Binder design against a DUF4194 domain-containing protein

Target sequence: MTDTATLGAAQDEAPGDGAFVEPAAMEDDLGELFPGDRGVLDPAVRRVLVHLLQRRFVLADRNREEWTALLDNQQLVESRLNDLFVRLVIDHDRGVAYKQQVRSDELDVPILLRDAAYTRSETLVLVHLRTVYQRESAAGEPAARVDIEDVEQTVMSYFADADGDTAKRQRLIRKAMDRLARDGIVDEETTGRFRISPLVEIVLSAEKLRELRDWLRDRSGADDTGGIAAGEDEDEEGDDEPQEEEL

Starting minibinder: RRRRRDRDREILEIIIVLIEFLEDSKEDLEEEMERSGSGSSPEGERAREAIRELEELIEIFRELLEDFMDR

Structure prediction before any mutation:
């Protein structure tokens, strides 16, 4: 007997309004996939959404099941990504789907997706891969491929010779290829032979190259006020010994 | 002062290398189009679009190079 009479003598347990029955779930609880699930998307659509969040890219020729499910449910998936301030981009010609972060100063958008920054070596490898991809596509090849030795030879031929360290350059190029493979831009089909994804034209777009141009301008152009306008204010500070900086 | 000179030299080298890559890419595509004779095919149209994009990028970096050399 749980006597709550310490709260008072009045026991108006039910002034005629009976006991409250716990309501049955008010919605389509029969669609719950796990206890407490309030999601509304079918499991297949949820898996597509998760894969898009986990991956940089979804490719028609490597992720065929996911690609088909994405196209069949595009508006639902896009709506959920838009709730996260993320755009869905589908390039049907290249068979690629990917995400873009919405940026707006007016909306003060929290940044969920961070852009991948590529090093100098990674950028040069990307430019070479893009060239091979475009050339073989123009020749009608169903897939573009490259051997690691060809990548090394080509990219090394464009490095400035002042550094002269061939072994370090080769390591940087191989490290770049490993990074690009992890990003899905290349796929190693056999040791040292890679298939080039259409992604190479998306990650190294004309817009990205213009951003690189602007970055290079900023590193040099900020100094254009000094020279001739200052007359012969040359510094006569002494020379320093030759130094070599690697990596 | 010495670090600025080294930085400017590295930037100049990067610009030159990028221009060389883009020019070589364009030449490769032009040679492939001539060899294939692919007129109005989807492959030919993509190659022509790529060539136009490369021409624009080459001009952009050549203008950057000229600005840099005029300093």
């Amino acid at each position: 007997m749980t006597d709550t009479a310490t709260l008072g003598a009045a026991q108006d347990e039910a002034p005629g309004d009976g006991a409250f029955v716990e309501p049955a779930a008010m919605e389509d609880d029969l669609g719950e996939l796990f206890p407490g699930d309030r999601g509304v998307l079918d499991p297949a659509v949820r898996r597509v959404l998760v894969h898009l969040l986990q991956r940089r890219f979804v490719l028609a020729d490597r992720n065929r099941e996911e690609w088909t499910a994405l196209l069949d449910n595009q508006q639902l998936v896009e709506s959920r990504l838009n709730d996260l301030f993320v755009r869905l981009v589908i390039d049907h010609d290249r068979g690629v789907a990917y995400k873009q972060q919405v940026r707006s100063d007016e909306l003060d958008v929290p940044i969920l997706l961070r852009d991948a920054a590529y090093t100098r070596s990674e950028t040069l490898v990307l430019v070479h891969l893009r060239t091979v991809y475009q050339r073989e596509s123009a020749a009608g090849e169903p897939a573009a491929r490259v051997d690691i030795e060809d990548v090394e030879q080509t990219v090394m031929s464009y490095f400035a010779d002042a550094d002269g360290d061939t072994a370090k350059r080769q390591r940087l190029i191989r490290k770049a290829m490993d990074r690009l493979a992890r990003d899905g831009i290349v796929d190693e089909e056999t040791t040292g032979r890679f298939r080039i994804s259409p992604l190479v034209e998306i990650v190294l777009s004309a817009e990205k190259l213009r951003e690189l141009r602007d970055w290079l301008r900023d590193r040099s152009g900020a100094d254009d006020t000094g020279g001739i306008a200052a007359g012969e204010d040359e510094d006569e500070e002494g020379d320093d010994e030759p130094q070599e900086e690697e990596l | 002062r010495r670090r600025r000179r080294d930085r400017d030299r590295e930037i100049l080298e990067i610009i030159i290398v990028l221009i060389e890559f883009l020019e070589d890419s364009k030449e490769d595509l032009e040679e492939e189009m001539e060899r294939s004779g692919s007129g109005s095919s989807p492959e030919g149209e993509r190659a022509r679009e790529a060539i136009r994009e490369l021409e624009e990028l080459i001009e952009i970096f050549r203008e950057l190079l000229e600005d840099f050399m005029d300093r």

All structures and binding outcomes here are computed predictions, not measurements.

1. Is the Ile11 to Thr mutant predicted to bind more strongly than the starting design? Result: Yes, it appears to bind more strongly. In the binder's first helix, Ile11 lies against target Arg219 and Ser220. Thr instead touches target Leu216 and hydrogen-bonds to Arg219, which also gains a salt bridge from binder Glu10. A small side chain with both a methyl and a hydroxyl may suit this partly polar spot. This mutant becomes the parent.

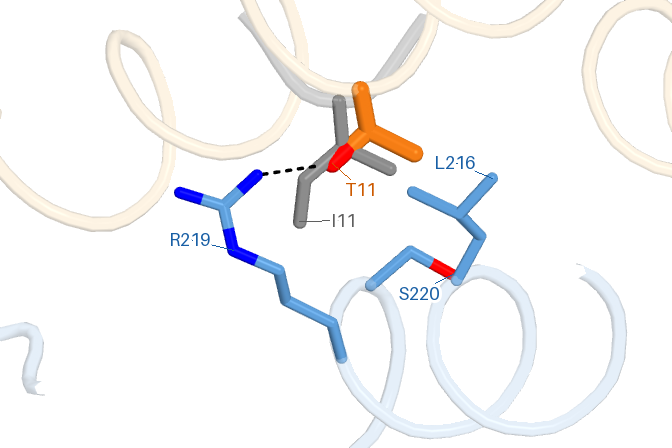
Ile11 to Thr beside target Leu216, Arg219 and Ser220, with the old side chain gray, the new one orange and target residues blue. Each close-up shows one of several predicted models, with close polar atoms joined by dashes; the discussion ignores those that don't recur across predictions.

2. Assume Ile60 is changed to Met. Is binding predicted to drop? Result: No, it is predicted to rise. Both side chains reach from the binder's second helix to target Arg210 and Arg213, so the contacts alone do not explain the gain. Flexible Met may settle along the arginines' hydrocarbon stems better than branched Ile. The edit is kept.

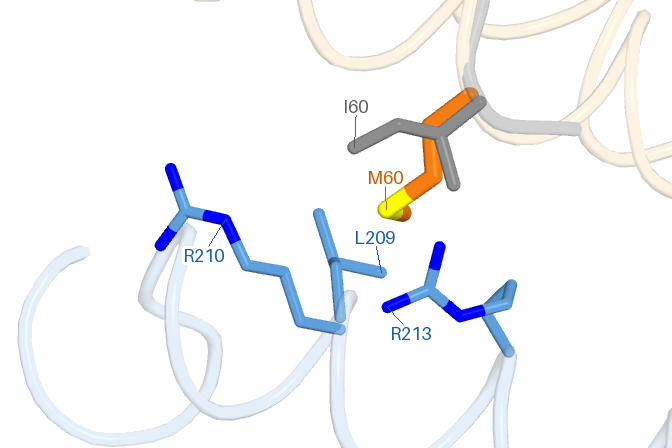
Ile60 to Met, with target Leu209, Arg210 and Arg213.

3. Is Glu32 to Ser bad news for binding? Result: Yes, predicted binding suffers. Glu32, in the first helix, rests on target Ala138 and Ala139, which Ser only grazes. Binder Arg4 also loses its packing against target Asp223. Since alanine carries no charge, Glu probably contributes through its reach. The parent is unchanged.

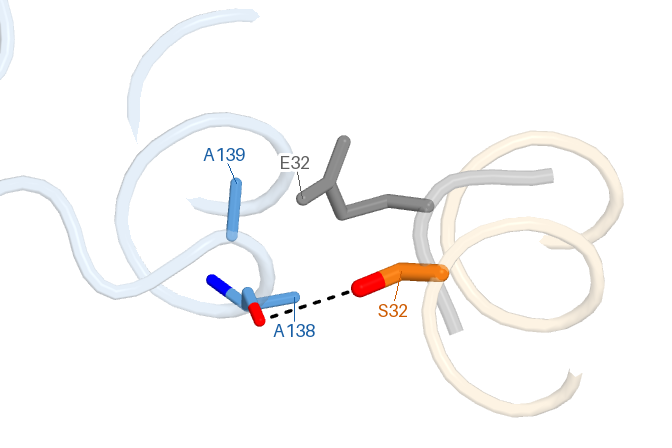
Glu32 to Ser, with target Ala138 and Ala139.

4. Is the Ser25 to Asp mutant predicted to bind more strongly? Result: No, it appears to bind more weakly. Ser25, in the first helix, sits against target Thr131. Asp instead forms a salt bridge with target Arg130, and the binder shifts. Its Ile14 gains contact with target Leu124, but its Glu20 and Asp24 lose their hold on target Tyr158, and its Leu29 leaves target Gln134. The new charge pair seems not to repay that disruption. Ser stays.

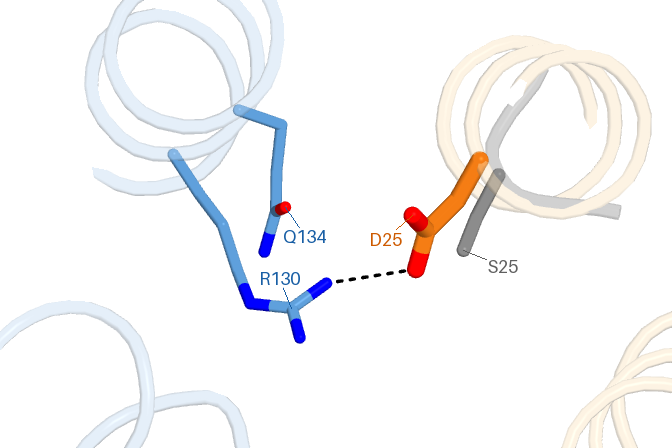
Ser25 to Asp near target Arg130 and Gln134, with the old binder laid onto the new pose.

5. Suppose Glu43 becomes His. Is binding predicted to fall? Result: No, it is predicted to stay about level. Glu43, in the second helix, only brushes target Ser137, Ala138 and Gly140. His hydrogen-bonds to the Ser137 backbone and rests on Gly140. Elsewhere, binder Arg7 gains a backbone hydrogen bond with target Arg219, while binder Arg4 loses its packing on target Asp223. These peripheral changes may cancel or simply matter little. The edit is dropped.

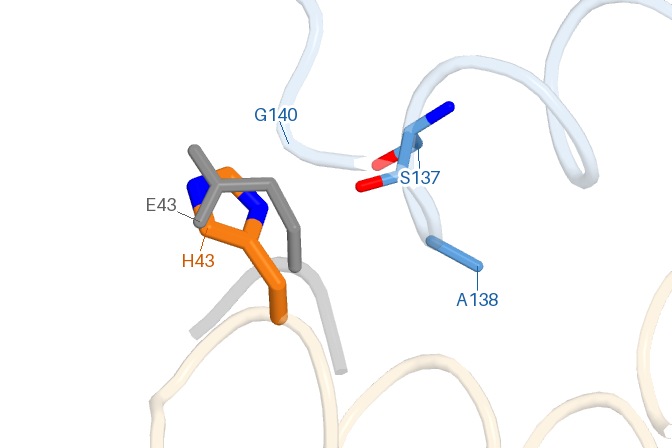
Glu43 to His, with target Ser137, Ala138 and Gly140.

6. Does Leu18 to His spell trouble for binding? Result: Yes, predicted binding suffers badly. In the parent, Leu18 extends from the first helix to target Leu212. The mutant has no reliable predicted pose, so its contacts are unknown. A polar ring probably fits poorly into this hydrophobic patch. Leu stays.

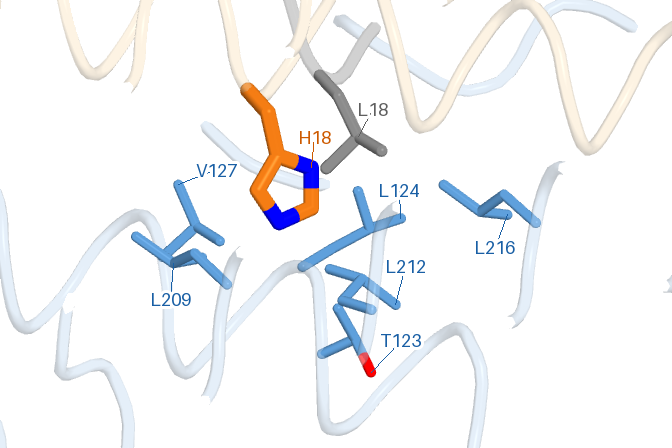
Leu18 to His, with target Thr123, Leu124, Val127, Leu209, Leu212 and Leu216.

7. Is a mutant combining Arg4 to Lys, Glu13 to Lys, Ile14 to Val and Glu43 to Arg predicted to bind more strongly? Result: No, it appears comparable. In the first helix, Arg4's salt bridge with target Asp223 and Glu13's contact with target Phe159 vanish, and neither Lys finds a steady partner. Val14 keeps Ile's contacts with target Arg120 and Leu216. In the second helix, Arg43 lies against target Ser137 and Gly140, which Glu only skims. Binder Glu10 also loses its bridge to target Arg219. Gains could be masking losses, and none of these edits is kept.

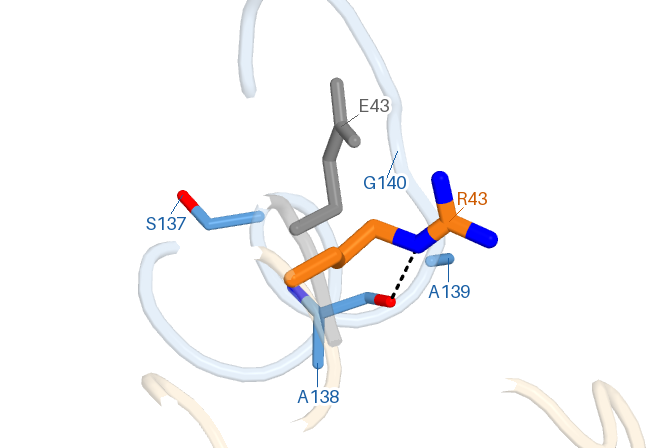
Glu43 to Arg, with target Ser137, Ala138, Ala139 and Gly140.

8. Assume Ala47 is changed to Gln. Is binding predicted to drop? Result: Yes, it is predicted to drop. Either residue makes only glancing contact from the second helix with target Ala138. The losses lie elsewhere: binder Asp24's hydrogen bond to target Tyr158, binder Ser25's packing on target Thr131, and binder Glu53's salt bridge with target Arg130. The local contacts do not explain why. The parent keeps Ala.

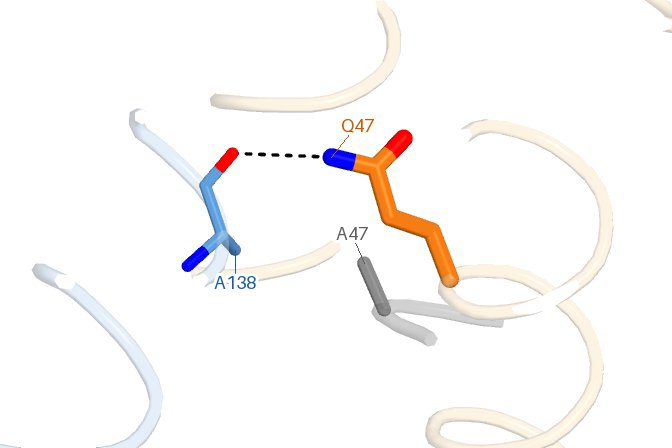
Ala47 to Gln, with target Ala138.

9. Is the combination of Glu10 to Arg, Glu20 to Met, Asp28 to Gln and Ala50 to Leu bad news for binding? Result: No, predicted binding rises. In the second helix, Leu50 packs against target Gln134, which Ala scarcely reaches. In the first, Met20 takes over Glu's contact with target Tyr158, offering the ring a less polar neighbor. Gln28 stays against target Arg135, trading a salt bridge for a hydrogen bond. Arg10 gives up bridges to target Arg120 and Arg219 and puts a positive charge near Arg120. Binder Arg4's packing on target Asp223 and binder Asp24's hydrogen bond to target Tyr158 also go. Better nonpolar packing may outweigh these costs, but no single edit can be credited. All four enter the parent.

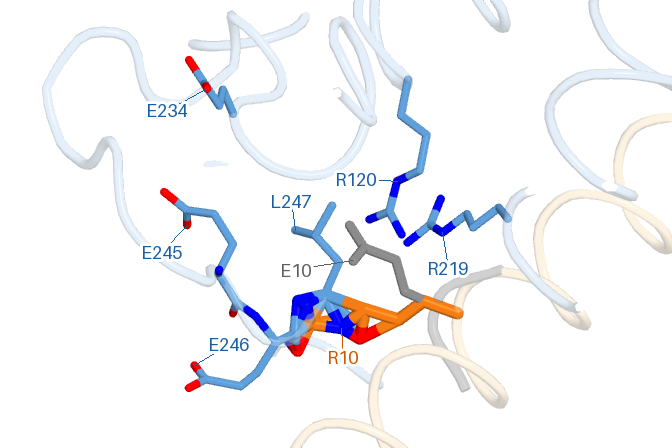
Glu10 to Arg, with target Arg120, Arg219, Glu234, Glu245, Glu246 and Leu247.

10. Is the Met20 to Trp mutant predicted to bind more strongly? Result: No, it appears to bind much more weakly. Trp still touches target Tyr158, and binder Arg71 gains a hydrogen bond to target Ser220. Along the first helix, however, Phe21, Gln28 and Glu32 lose their packing on target Leu124, Arg135 and Ala138, respectively. The bulky ring may keep this helix from seating as it does with slimmer Glu or Met. Met stays.

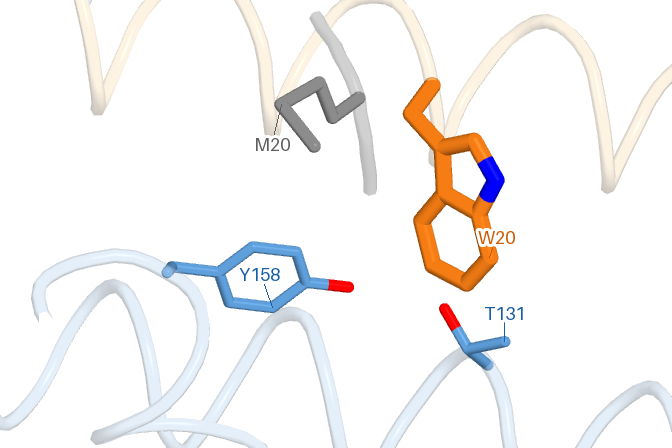
Met20 to Trp, with target Thr131 and Tyr158.

11. Suppose Phe21 becomes Trp. Is binding predicted to fall? Result: Yes, it is predicted to fall sharply. Phe21, midway along the first helix, nestles among target Leu124, Val127, His128 and Tyr158. Trp retains only Val127 of these, meeting target Arg130 and Leu209 and hydrogen-bonding to target Thr131 as the binder moves. New polar contacts form, including binder Glu13 with target Arg120, but binder Ser25, Gln28 and Leu50 lose contacts with target Thr131, Arg135 and Gln134. Trp is probably too large for the pocket. The edit is dropped.

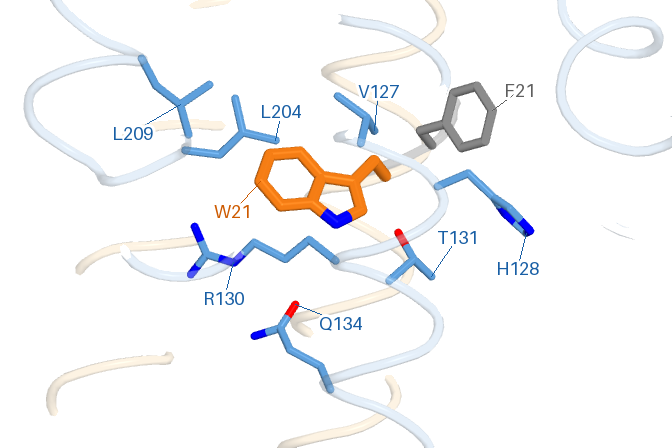
Phe21 to Trp, with target Val127, His128, Arg130, Thr131, Gln134, Leu204 and Leu209.

12. Does Phe61 to Pro spell trouble for binding? Result: Yes, predicted binding suffers severely. Phe61, in the second helix, lies against target Leu209 and Arg213, whereas the mutant cannot be placed with confidence. Pro removes a large hydrophobic surface and cannot donate the backbone hydrogen bond a helix needs, and either could be responsible. Phe stays.

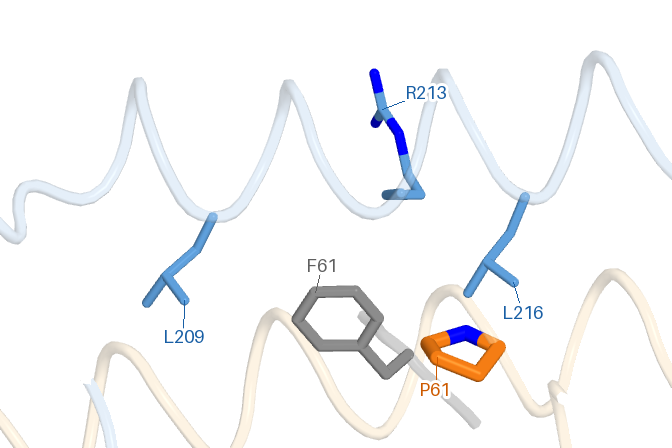
Phe61 to Pro, with target Leu209, Arg213 and Leu216.

13. Is a mutant combining Arg7 to Trp, Arg10 to Ile, Glu13 to Trp and Met60 to Pro predicted to bind more strongly? Result: No, it appears to bind far more weakly. In the parent's first helix, Arg7 touches target Arg219, Arg10 sits near target Arg120, and Glu13 meets target Phe159. Met60 lies on target Arg210 and Arg213. No dependable pose emerges for the mutant. Proline within the second helix is a plausible cause, but the three new hydrophobic side chains may share the blame. None is kept.

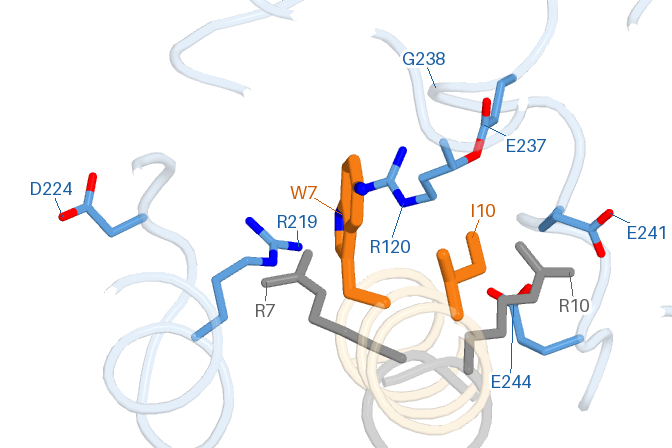
Arg10 to Ile and Arg7 to Trp, with target Arg120, Arg219, Asp224, Glu237, Gly238, Glu241 and Glu244.

14. Assume Phe21 is changed to Met. Is binding predicted to drop? Result: No, it is predicted to rise greatly. Met keeps Phe's contacts with target Leu124, Val127, His128 and Tyr158. Nearby, binder Asp24 packs against Tyr158 and regains its hydrogen bond, while binder Leu18 switches from target Leu212 to Leu124. Together with the Trp result, this suggests a tight pocket where a slimmer, flexible side chain lets the helix settle better. This mutant becomes the parent.

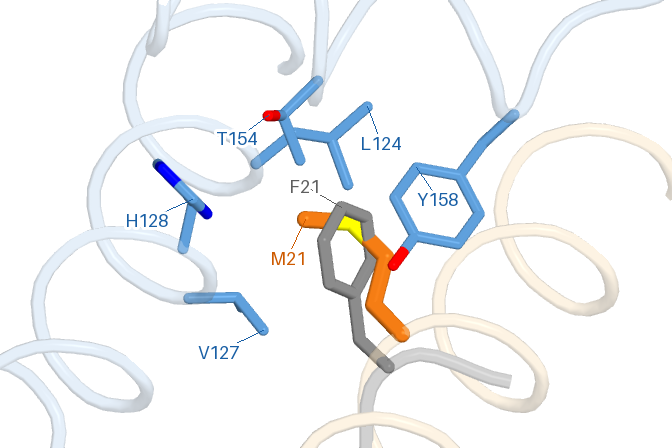
Phe21 to Met, with target Leu124, Val127, His128, Thr154 and Tyr158.

15. Is Arg3 to Gln bad news for binding? Result: No, predicted binding is about the same. At the start of the first helix, Arg3 touches target Asp240 and forms a salt bridge with target Glu245. Gln only grazes Glu245. An exposed charge pair with the target's acidic tail probably contributes little. The parent keeps Arg.

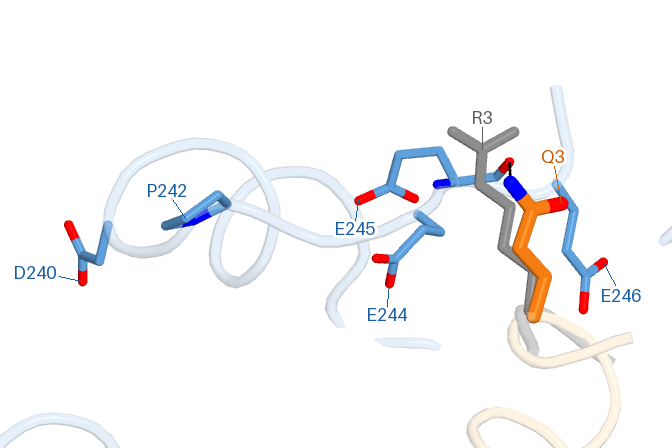
Arg3 to Gln, with target Asp240, Pro242, Glu244, Glu245 and Glu246.

The best design overall is mutant 14, which has a confidently modelled interface and is predicted to bind far better than the start. It carries Glu10 to Arg, Ile11 to Thr, Glu20 to Met, Phe21 to Met, Asp28 to Gln, Ala50 to Leu and Ile60 to Met.

Final sequence: RRRRRDRDRRTLEIIIVLIMMLEDSKEQLEEEMERSGSGSSPEGERARELIRELEELIEMFRELLEDFMDR

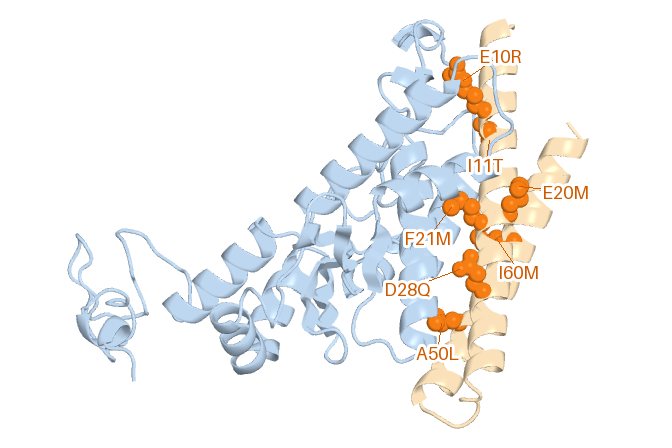
The final complex, with the target pale blue, the binder pale orange and the side chains that differ from the start as orange spheres.

The predictions favor a hydrophobic core contributed by both binder helices. In the first, Val17 and Leu18 meet target Leu124, and position 21 does best with flexible Met among target Leu124, Val127, His128 and Tyr158. In the second, Leu57, Met60, Phe61 and Leu64 cover the target helix from Ala206 to Arg217, with Met preferred over Ile at 60.

Around that core, the predictions favor small, neutral Ser25 at target Thr131, the reach of Glu32 at target Ala138 and Ala139, and Ala over Gln at 47. The better designs tend to keep binder Asp24 on target Tyr158 and binder Glu53 on target Arg130. Thr is preferred over Ile at 11, although its early contacts do not persist in the final model. Arg10, Met20, Gln28 and Leu50 are supported only as a group, while positions 3 and 43 appear tolerant.

The predictions argue against Trp at 20 or 21, His at 18, proline in the second helix, and a new salt bridge that displaces the binder, as with Asp at 25.